Designing an antibody Fv against Repressor protein CI

An asparagine sits in a short loop between two helices of Repressor protein CI, where both its side-chain amide and its backbone can take part in hydrogen bonds. That loop and the helices nearby form the site for our binder, an antibody Fv. Every structure and binding outcome here comes from a model, and none has been measured.

Target sequence: MPSLGNKEVMAKNIKYYMKKFNLNATSLAAELDFKYSTVLDWLKANTYPRIDKIEMMANYFGVEKSDLVEDKKSKIENQDISIMVDDLMNNLNSTQTLMYKGEPMDEVTKELVRASIEQAARIAMARHKESKLDN

Starting design: VH: EVQLQQSGPELVKPGASVKISCKASGYIKYSLLFNWMKQSPEKSLEWIGEISTSSGGSTDNQKFKAKATLTVDKSSSTAYMQLKSLTSEDSAVYYCARLASRYWGQGTSVTVSS VL: DIVLTQSPASLAVSLGQRATISCRASESLIEDGNSYFQWYQQKPGQPPKVLIYAADILQSGVPARFSGSGSGTDFSLNIHPVEEDDIAMYFCQQRVKPPYTFGGGTKLEIK

A model of the two together, with the target as the first chain:
């Protein structure tokens, strides 16, 4: 509960994704039909968006609601390869065309790659833990 | 991949009107805003305006306010641009775009000739 | 309206060399520490495609030989090494406030 509903964490996360999409408050408001003053209040951490607004932003940015709600600092700590895997998985879940050696991937191939990466990440994490115990 | 499909090319006479459509499909349903651009034969690009499929509200470039009227059909995710009182200076390729201009339609060529 | 002055209008570069395109804004494009500025590539017969957003961030799927730099009013697109696939028109655009104006364009050719 303390990390959920934190206005400062929400403001920071919204700003982070606005930067990735090159949106200012005016253009975010226009893209999702929000009131400009409401967006400003969220960015100043004066108010907290309702769950339906969080979902609209999450869907627009191609992320989960938790990516807006939770502290990204806490989520990023102690994770280097998993950050790269999460970024790749977000790209595979988006509507964006992904290229491999100059060829676009169809949706079936994207899903197969997604599943393979998830499995490889689990194996790598398990082997890393075993490696530490052996050393 | 998200598609923006525009209506086909138009050959029209001076003084006429034309209505260009742009239909969105796929995952871009989370963007509510259509943008419109004009590309003249010399290749310069101009932003005409944007319109929300939710509210029908628009922000228009003042230069085009008398020339272009933007409308939407929310139920079909289709935006329209009507160009009126056409002159040869209106001959151009017109584009729609969504998601802060990251996805563009294929363009609609409008040729105004007598 | 914010005026974007793009130069040169035309540029011919040898394969493997560096191409540099500049764009100057009539007023600052910074808001809250971010630059609201994009570069587009338009190949013949195609709509424009975003290459770079926020002045210096590559759009997904764009080769690393493209780079953007600059802040405020002065921006550059750099292509190195130039390949035949890079023959296109290039446009800058500001997105800080409506109307979202474009530069006049730069035609890149291989000499």
């Amino acid at each position: 509960m303390p990390s959920l509903g934190n206005k400062e964490v929400m403001a920071k996360n919204i700003k982070y994704y606005m930067k990735k999409f090159n949106l200012n408050a005016t253009s975010l408001a226009a893209e999702l039909d929000f009131k400009y003053s409401t967006v400003l209040d969220w960015l100043k951490a004066n108010t907290y968006p309702r769950i339906d607004k969080i979902e609209m932003m999450a869907n627009y940015f191609g992320v989960e609601k938790s990516d807006l709600v939770e502290d990204k600092k806490s989520k990023i700590e102690n994770q280097d390869i998993s950050i790269m895997v999460d970024d790749l998985m977000n790209n595979l879940n988006s509507t964006q065309t992904l290229m491999y050696k100059g060829e676009p991937m169809d949706e079936v191939t994207k899903e197969l790659v997604r599943a393979s990466i998830e499995q490889a990440a689990r194996i790598a994490m398990a082997r890393h833990k075993e490696s530490k115990l052996d050393n | 991949e998200v598609q923006l499909q525009q209506s086909g090319p138009e050959l029209v006479k001076p003084g006429a009107s034309v209505k260009i459509s742009c239909k969105a499909s796929g995952y871009i349903k989370y963007s509510l805003l259509f943008n419109w651009m004009k590309q003249s034969p010399e290749k310069s690009l101009e932003w005409i305006g944007e319109i929300s499929t939710s509210s029908g509200g628009s922000t228009d470039n003042q230069k085009f306010k008398a020339k272009a009227t933007l409308t939407v059909d929310k139920s079909s995710s289709t935006a329209y641009m009507q160009l009126k009182s056409l002159t040869s200076e209106d001959s151009a390729v017109y584009y729609c775009a969504r998601l802060a201009s990251r996805y563009w339609g294929q363009g609609t060529s409008v040729t105004v000739s007598s | 309206d914010i005026v974007l002055t793009q130069s040169p209008a035309s540029l011919a570069v040898s394969l493997g060399q560096r191409a540099t395109i500049s764009c100057r804004a009539s007023e600052s494009l910074i808001e809250d520490g971010n630059s609201y500025f994009q570069w587009y590539q338009q190949k013949p017969g195609q709509p424009p495609k975003v290459l770079i957003y926020a002045a210096d961030i590559l759009q997904s799927g764009v080769p690393a030989r493209f780079s953007g730099s600059g802040s405020g009013t002065d921006f550059s697109l750099n292509i190195h090494p130039v390949e035949e696939d890079d023959i296109a028109m290039y446009f800058c655009q500001q997105r800080v406030k409506p109307p979202y104006t474009f530069g006049g364009g730069t035609k890149l050719e291989i000499k």

Binder residues are marked HC for the heavy chain or LC for the light chain, and numbering runs sequentially along each chain. At the outset, the LC loops meet target Asn22, Leu23 and Asn24, while the HC loops reach target Glu31, Asp33, Asn59 and Tyr60. Each mutant is compared with the baseline, the best design so far.

1. How should we rate HC Ser31Ala + LC Val96Leu: a better binder, a worse one, or equivalent? Better, by prediction. In CDR-H1, HC Ser31 hydrogen-bonds to target Glu31 and rests against target Tyr60, whereas alanine only grazes the tyrosine. In CDR-L3, leucine keeps valine's backbone hydrogen bond to target Asn24. Meanwhile HC Lys29 and HC Tyr30 gain backbone hydrogen bonds to target Asn59, which may outweigh the lost serine bond. We cannot divide the credit, and both mutations enter the baseline.

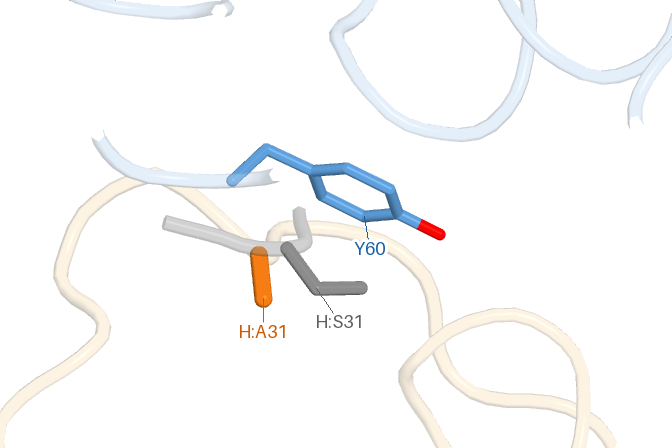
HC Ser31Ala near target Tyr60, with the old binder laid onto the new pose, the old side chain gray, the new one orange and target residues blue. Only one of the repeated predictions is pictured each time, with dashes for its possible hydrogen bonds; some don't hold up in repeat predictions, and the text doesn't count them.

2. What happens to binding if we go with HC Ile28Thr + LC Leu96His? It is predicted to weaken. HC Ile28, in CDR-H1, brushes target Asn59 and Tyr60, and threonine brushes only the former. Histidine at LC 96 loses the backbone hydrogen bond to target Asn24, and the bonds from HC Tyr30 to target Asn59 and HC Ser55 to target Asp33 also go. These losses could explain the decline, though either mutation may be responsible.

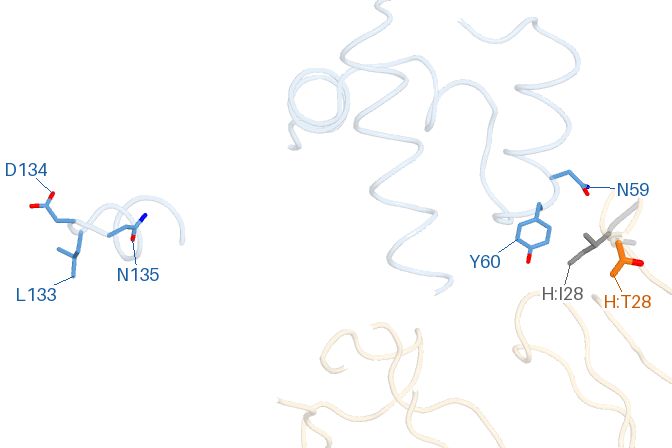
HC Ile28Thr beside target Asn59 and Tyr60.

3. Does HC Ile28Leu leave the target bound more firmly than the baseline does? No, about as firmly, in the model. Leucine settles against target Asn59, which isoleucine only skims. Trading one greasy side chain for its isomer seems to matter little here, so we keep isoleucine.

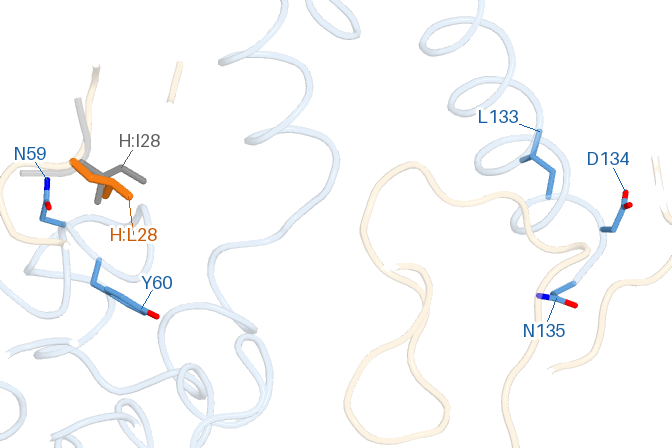
HC Ile28Leu alongside target Asn59 and Tyr60.

4. Is the Fv a worse binder after HC Ile28Asn + LC Ala54Phe? Yes, it is predicted to bind far worse. The asparagine makes new hydrogen bonds to the backbone of target Asn59 and Tyr60. In CDR-L2, phenylalanine lies against target Lys19 and Asn22 but loses alanine's backbone hydrogen bond to the latter, and LC Ser35 loses its own. The bulky ring may crowd that loop, although neither mutation is tested alone.

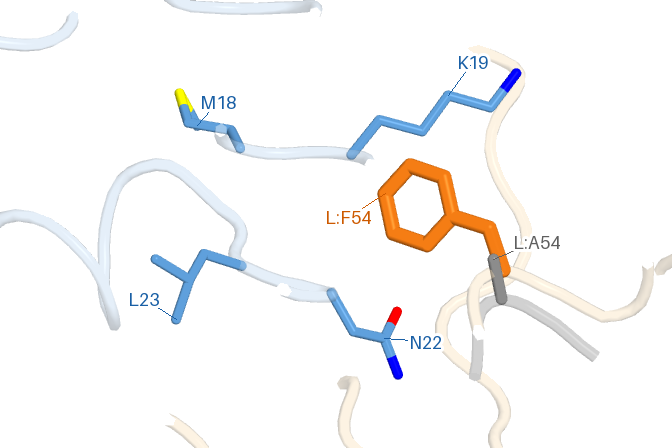
LC Ala54Phe with target Met18, Lys19, Asn22 and Leu23.

5. Is it true that HC Tyr30Arg + LC Glu31Met would impair recognition of the target? True, and the predicted loss is large. Arginine still leans on target Asn59, but gives up tyrosine's contact with target Met56 and the backbone bond to Asn59. In CDR-L1, methionine cannot replace the carboxylate that hydrogen-bonds to target Asn24. Both chains lose contacts, so both mutations are suspects.

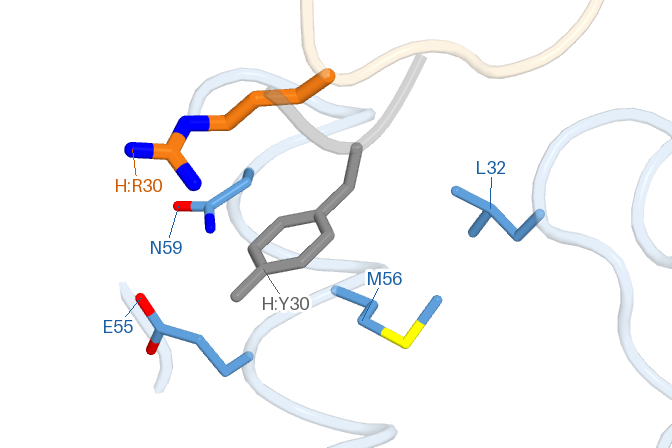
HC Tyr30Arg among target Leu32, Glu55, Met56 and Asn59.

6. Is the HC Tyr103Gln mutant a stronger binder than the baseline? Yes, stronger, according to the model. Neither residue at this position, at the end of CDR-H3, makes lasting contact with the target, yet the pose shifts. HC Ser55 adds a backbone hydrogen bond to target Asp33, HC Ala100 meets target Glu31, and HC Tyr30 gains target Tyr60 while losing Met56. The CDR-H1 backbone bonds to target Asn59 disappear. The benefit is presumably indirect, perhaps through how the loop sits. This mutant becomes the baseline.

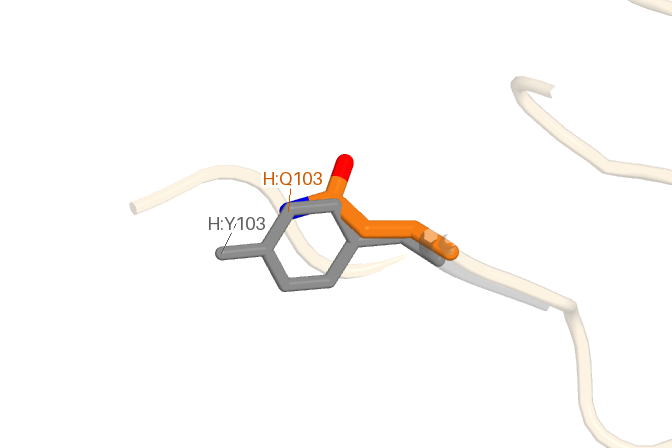
HC Tyr103Gln, with the old binder laid onto the new pose and no target residue near enough to draw.

7. Where would you place HC Leu99His: better, worse or equivalent? The prediction is equivalent. Leucine, in CDR-H3, has no steady partner in the baseline. Histidine nestles against target Phe21 and Tyr60 and hydrogen-bonds to the tyrosine's backbone. However, HC Tyr30 leaves target Tyr60 and HC Ala100 leaves target Glu31, so gains and losses may cancel. Leucine stays.

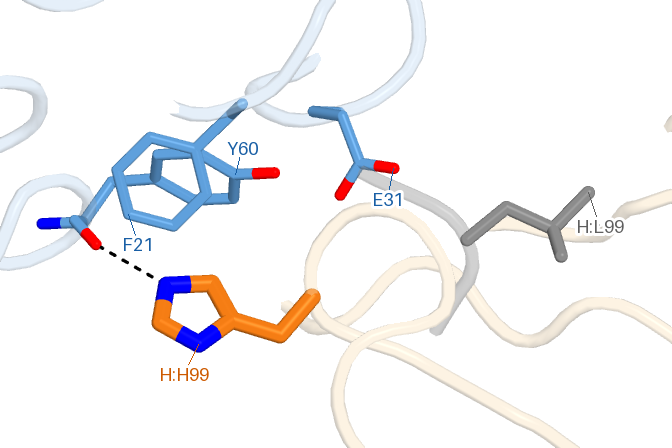
HC Leu99His with target Phe21, Glu31 and Tyr60, the old binder laid onto the new pose.

8. What does LC Arg95Gly do to binding? Predicted binding gets much weaker. The arginine reaches from CDR-L3 to hydrogen-bond with the backbone of target Asn22. Glycine has no side chain to offer and may also loosen the loop. The model finds no reliable placement for this mutant, so we can only infer that the arginine is an anchor.

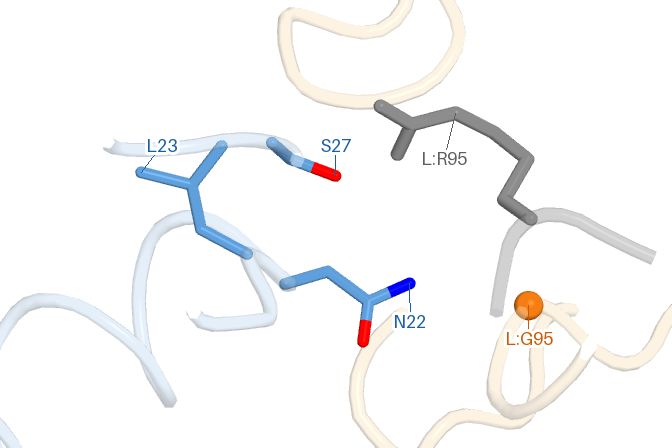
LC Arg95Gly near target Asn22, Leu23 and Ser27.

9. Would you expect HC Arg102Tyr + HC Gln103Tyr to hold the target more firmly? The model says no, far less firmly. Where the CDR-H3 arginine just brushes target Phe21, HC Tyr102 presses against target Lys20 and Phe21 and hydrogen-bonds to the lysine's backbone. HC 103 still has no steady contact. But the pose shifts, and HC Ser55 loses both bonds to target Asp33, which may cost more than the new contacts supply.

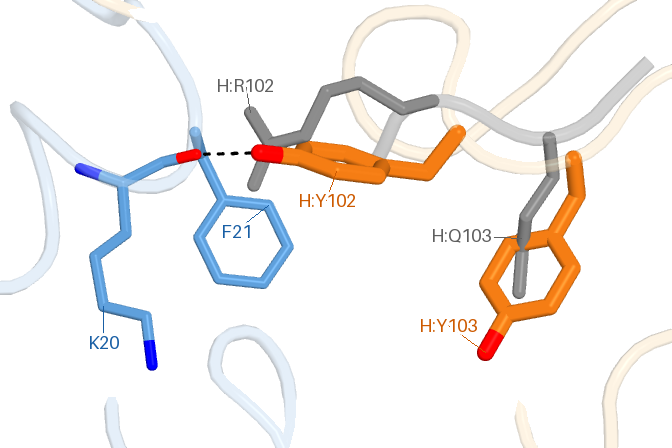
HC Arg102Tyr + HC Gln103Tyr by target Lys20 and Phe21, with the old binder laid onto the new pose.

10. Does HC Arg102Tyr alone make a worse binder? No, it is predicted to bind about the same. Arginine's faint contact with target Phe21 gives way to an equally faint one with target Asn22. That points to the return of HC Tyr103 as the main trouble in mutant 9, in agreement with mutant 6. The baseline keeps its arginine.

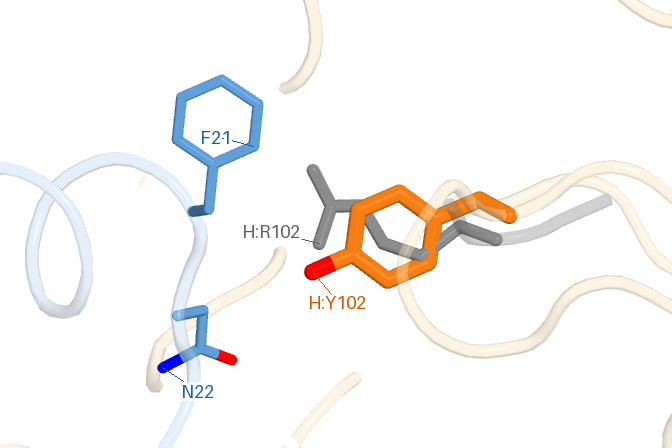
HC Arg102Tyr next to target Phe21 and Asn22.

11. True or false: would LC Glu31Asn impair recognition? True, recognition is predicted to suffer. Glutamate both rests on target Asn24 and hydrogen-bonds to it, while the shorter, neutral asparagine hardly reaches it. Methionine also loses this bond in mutant 5, so the position seems to need length together with a good hydrogen-bond acceptor.

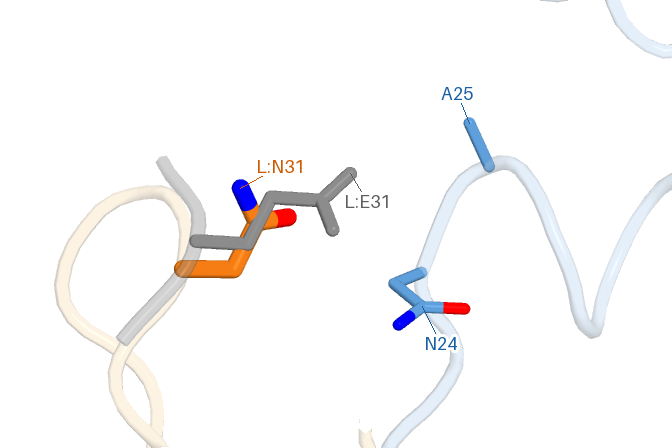
LC Glu31Asn facing target Asn24 and Ala25.

12. Is HC Phe34Tyr + HC Leu99His stronger than the baseline? No, the two are computed to be equivalent. HC 34, in CDR-H1, has no steady target contact with either ring, and histidine again engages target Phe21 and Tyr60. The pose shifts, restoring the CDR-H1 backbone bonds to target Asn59 but dropping the backbone bond from HC Ser55 to target Asp33. This looks like another even trade, and neither mutation is kept.

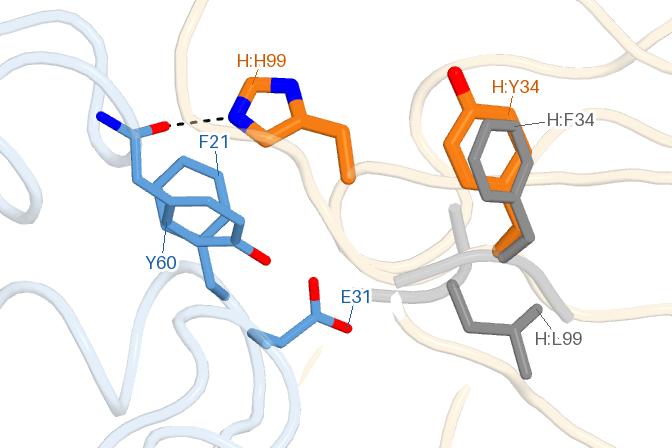
HC Phe34Tyr + HC Leu99His with target Phe21, Glu31 and Tyr60, the old binder laid onto the new pose.

13. Does LC Ser60Thr give a better binder, a worse one, or an equivalent one? An equivalent one, by prediction. This CDR-L2 position has no lasting contact with the target as serine or as threonine, so the extra methyl group probably has nothing to act on. Serine stays.

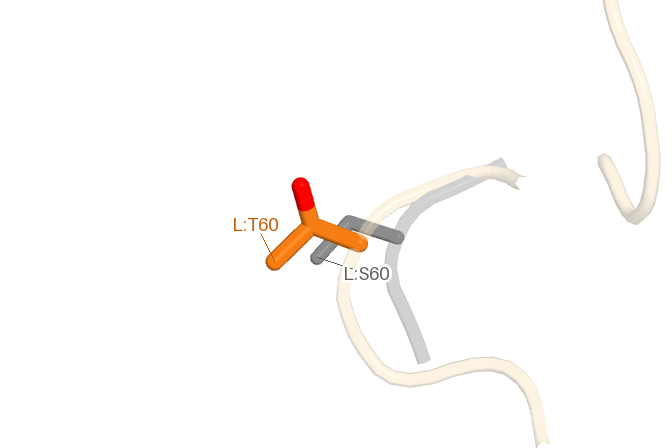
LC Ser60Thr, with no target residue close enough to be drawn.

14. How does binding respond to LC Tyr36Phe? Predicted binding is roughly unchanged. This CDR-L1 ring lies across target Asn22, Leu23 and Asn24. Phenylalanine keeps all that packing and loses only the hydrogen bond to the backbone of target Leu23, which suggests the hydroxyl contributes little. With nothing gained, we keep tyrosine.

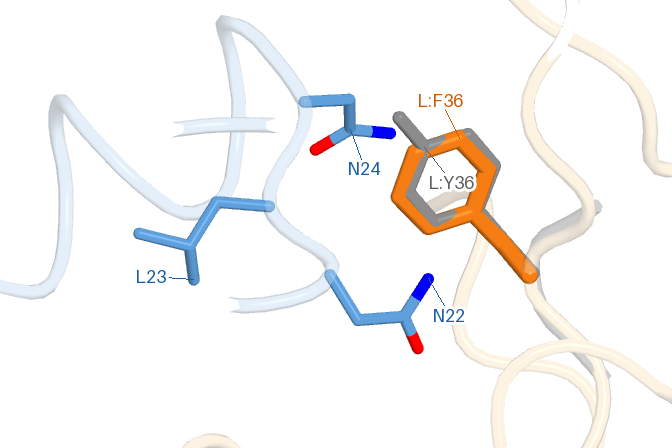
LC Tyr36Phe against target Asn22, Leu23 and Asn24, with the old binder laid onto the new pose.

15. Is the target held more firmly with HC Arg102Tyr + LC Ile57Ser? No, less firmly, the model predicts. HC Tyr102 again only grazes target Asn22, and LC 57, in CDR-L2, has no steady contact before or after. Since HC Arg102Tyr alone is neutral, suspicion falls on the serine or on the pairing. The contacts do not explain the loss.

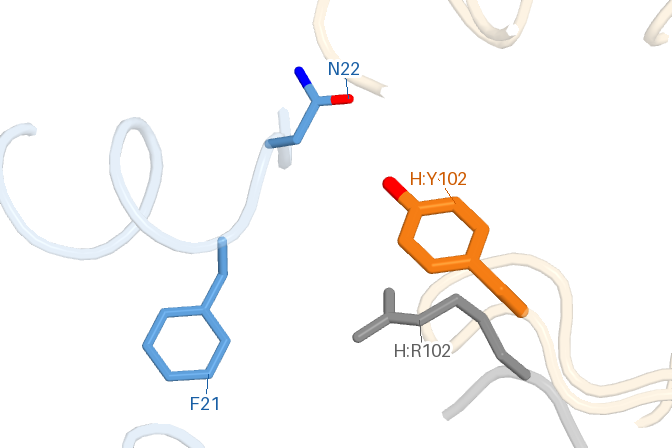
HC Arg102Tyr in the vicinity of target Phe21 and Asn22.

16. Do we have a worse binder after LC Asn34Asp + LC Tyr36Phe? No, it is expected to bind about the same. In CDR-L1, aspartate keeps asparagine's packing against target Lys19 and adds a salt bridge, while phenylalanine behaves as in mutant 14. The charge pair brings no evident gain, perhaps because water competes well for both partners. The baseline stands.

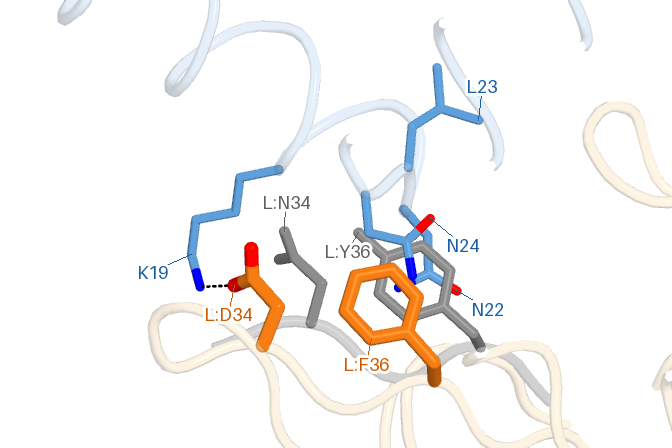
LC Asn34Asp + LC Tyr36Phe with target Lys19, Asn22, Leu23 and Asn24.

17. Would you agree that HC Ser52Glu + HC Ser55Gly impairs recognition? The prediction agrees, by a wide margin. Both serines sit in CDR-H2, where HC Ser52 skims target Asp33 and HC Ser55 hydrogen-bonds to it through backbone and side chain. The mutant has no dependable pose. Glutamate may repel the aspartate, and glycine removes a hydroxyl that bonds to it, but we cannot separate those effects.

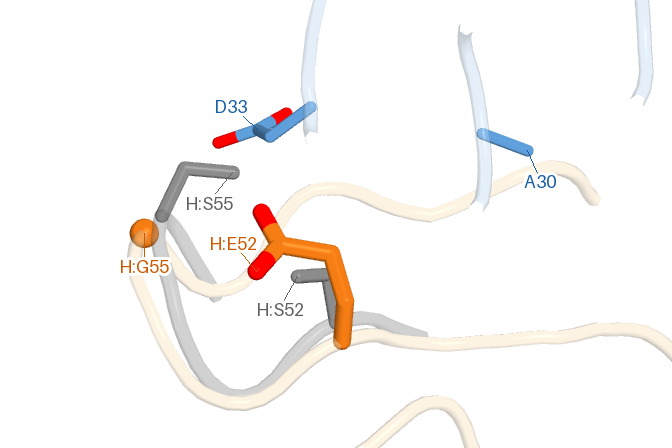
HC Ser52Glu + HC Ser55Gly near target Ala30 and Asp33, with the mutant laid onto the earlier design's pose.

The best design overall is mutant 6, which carries HC Ser31Ala + HC Tyr103Gln + LC Val96Leu. It is predicted to bind far better than the starting design, with moderate confidence in the modelled interface.

Final design: VH: EVQLQQSGPELVKPGASVKISCKASGYIKYALLFNWMKQSPEKSLEWIGEISTSSGGSTDNQKFKAKATLTVDKSSSTAYMQLKSLTSEDSAVYYCARLASRQWGQGTSVTVSS VL: DIVLTQSPASLAVSLGQRATISCRASESLIEDGNSYFQWYQQKPGQPPKVLIYAADILQSGVPARFSGSGSGTDFSLNIHPVEEDDIAMYFCQQRLKPPYTFGGGTKLEIK

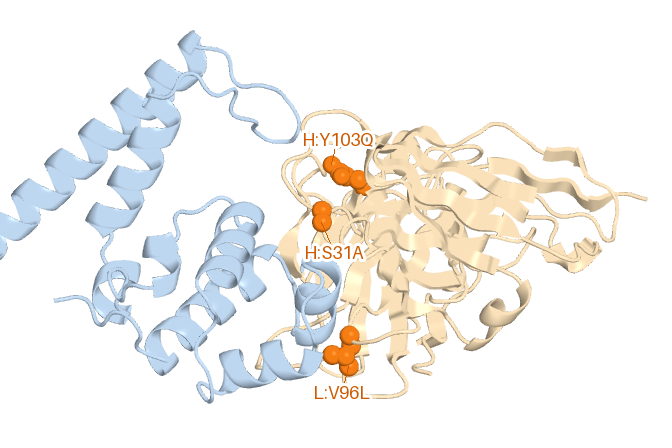
The whole final complex, with the target pale blue, the binder pale orange and the side chains that differ from the start as orange spheres.

So what does this target want from a binder? Along its loop from Asn22 to Asn24, the predictions favor a long hydrogen-bond donor, LC Arg95, for the backbone of Asn22, and a long acceptor, LC Glu31, for Asn24. An aromatic ring at LC 36 covers the loop, with or without a hydroxyl. The backbones of LC Ser35 and LC Leu96 add further hydrogen bonds.

On the heavy chain, the predictions favor small hydroxyl side chains, HC Ser54 and HC Ser55, around target Asp33. HC Tyr30 lies against target Asn59 and Tyr60, and the nonpolar HC Leu33 and HC Ala100 rest on the helix bearing target Glu31. Glutamine is preferred to tyrosine at HC 103, although it makes no steady contact.

The predictions argue against shortening LC Arg95 or LC Glu31. Less certainly, because those mutations come in pairs, they argue against an acid or a lost hydroxyl beside target Asp33, a bulky ring at LC 54, polar residues at HC 28, LC 57 or LC 96, and arginine at HC 30. Extra contacts with target Lys19, Phe21 or Tyr60 bring no predicted gain by themselves, so the model favors preserving the hydrogen bonds to the Asn22 to Asn24 loop and to Asp33.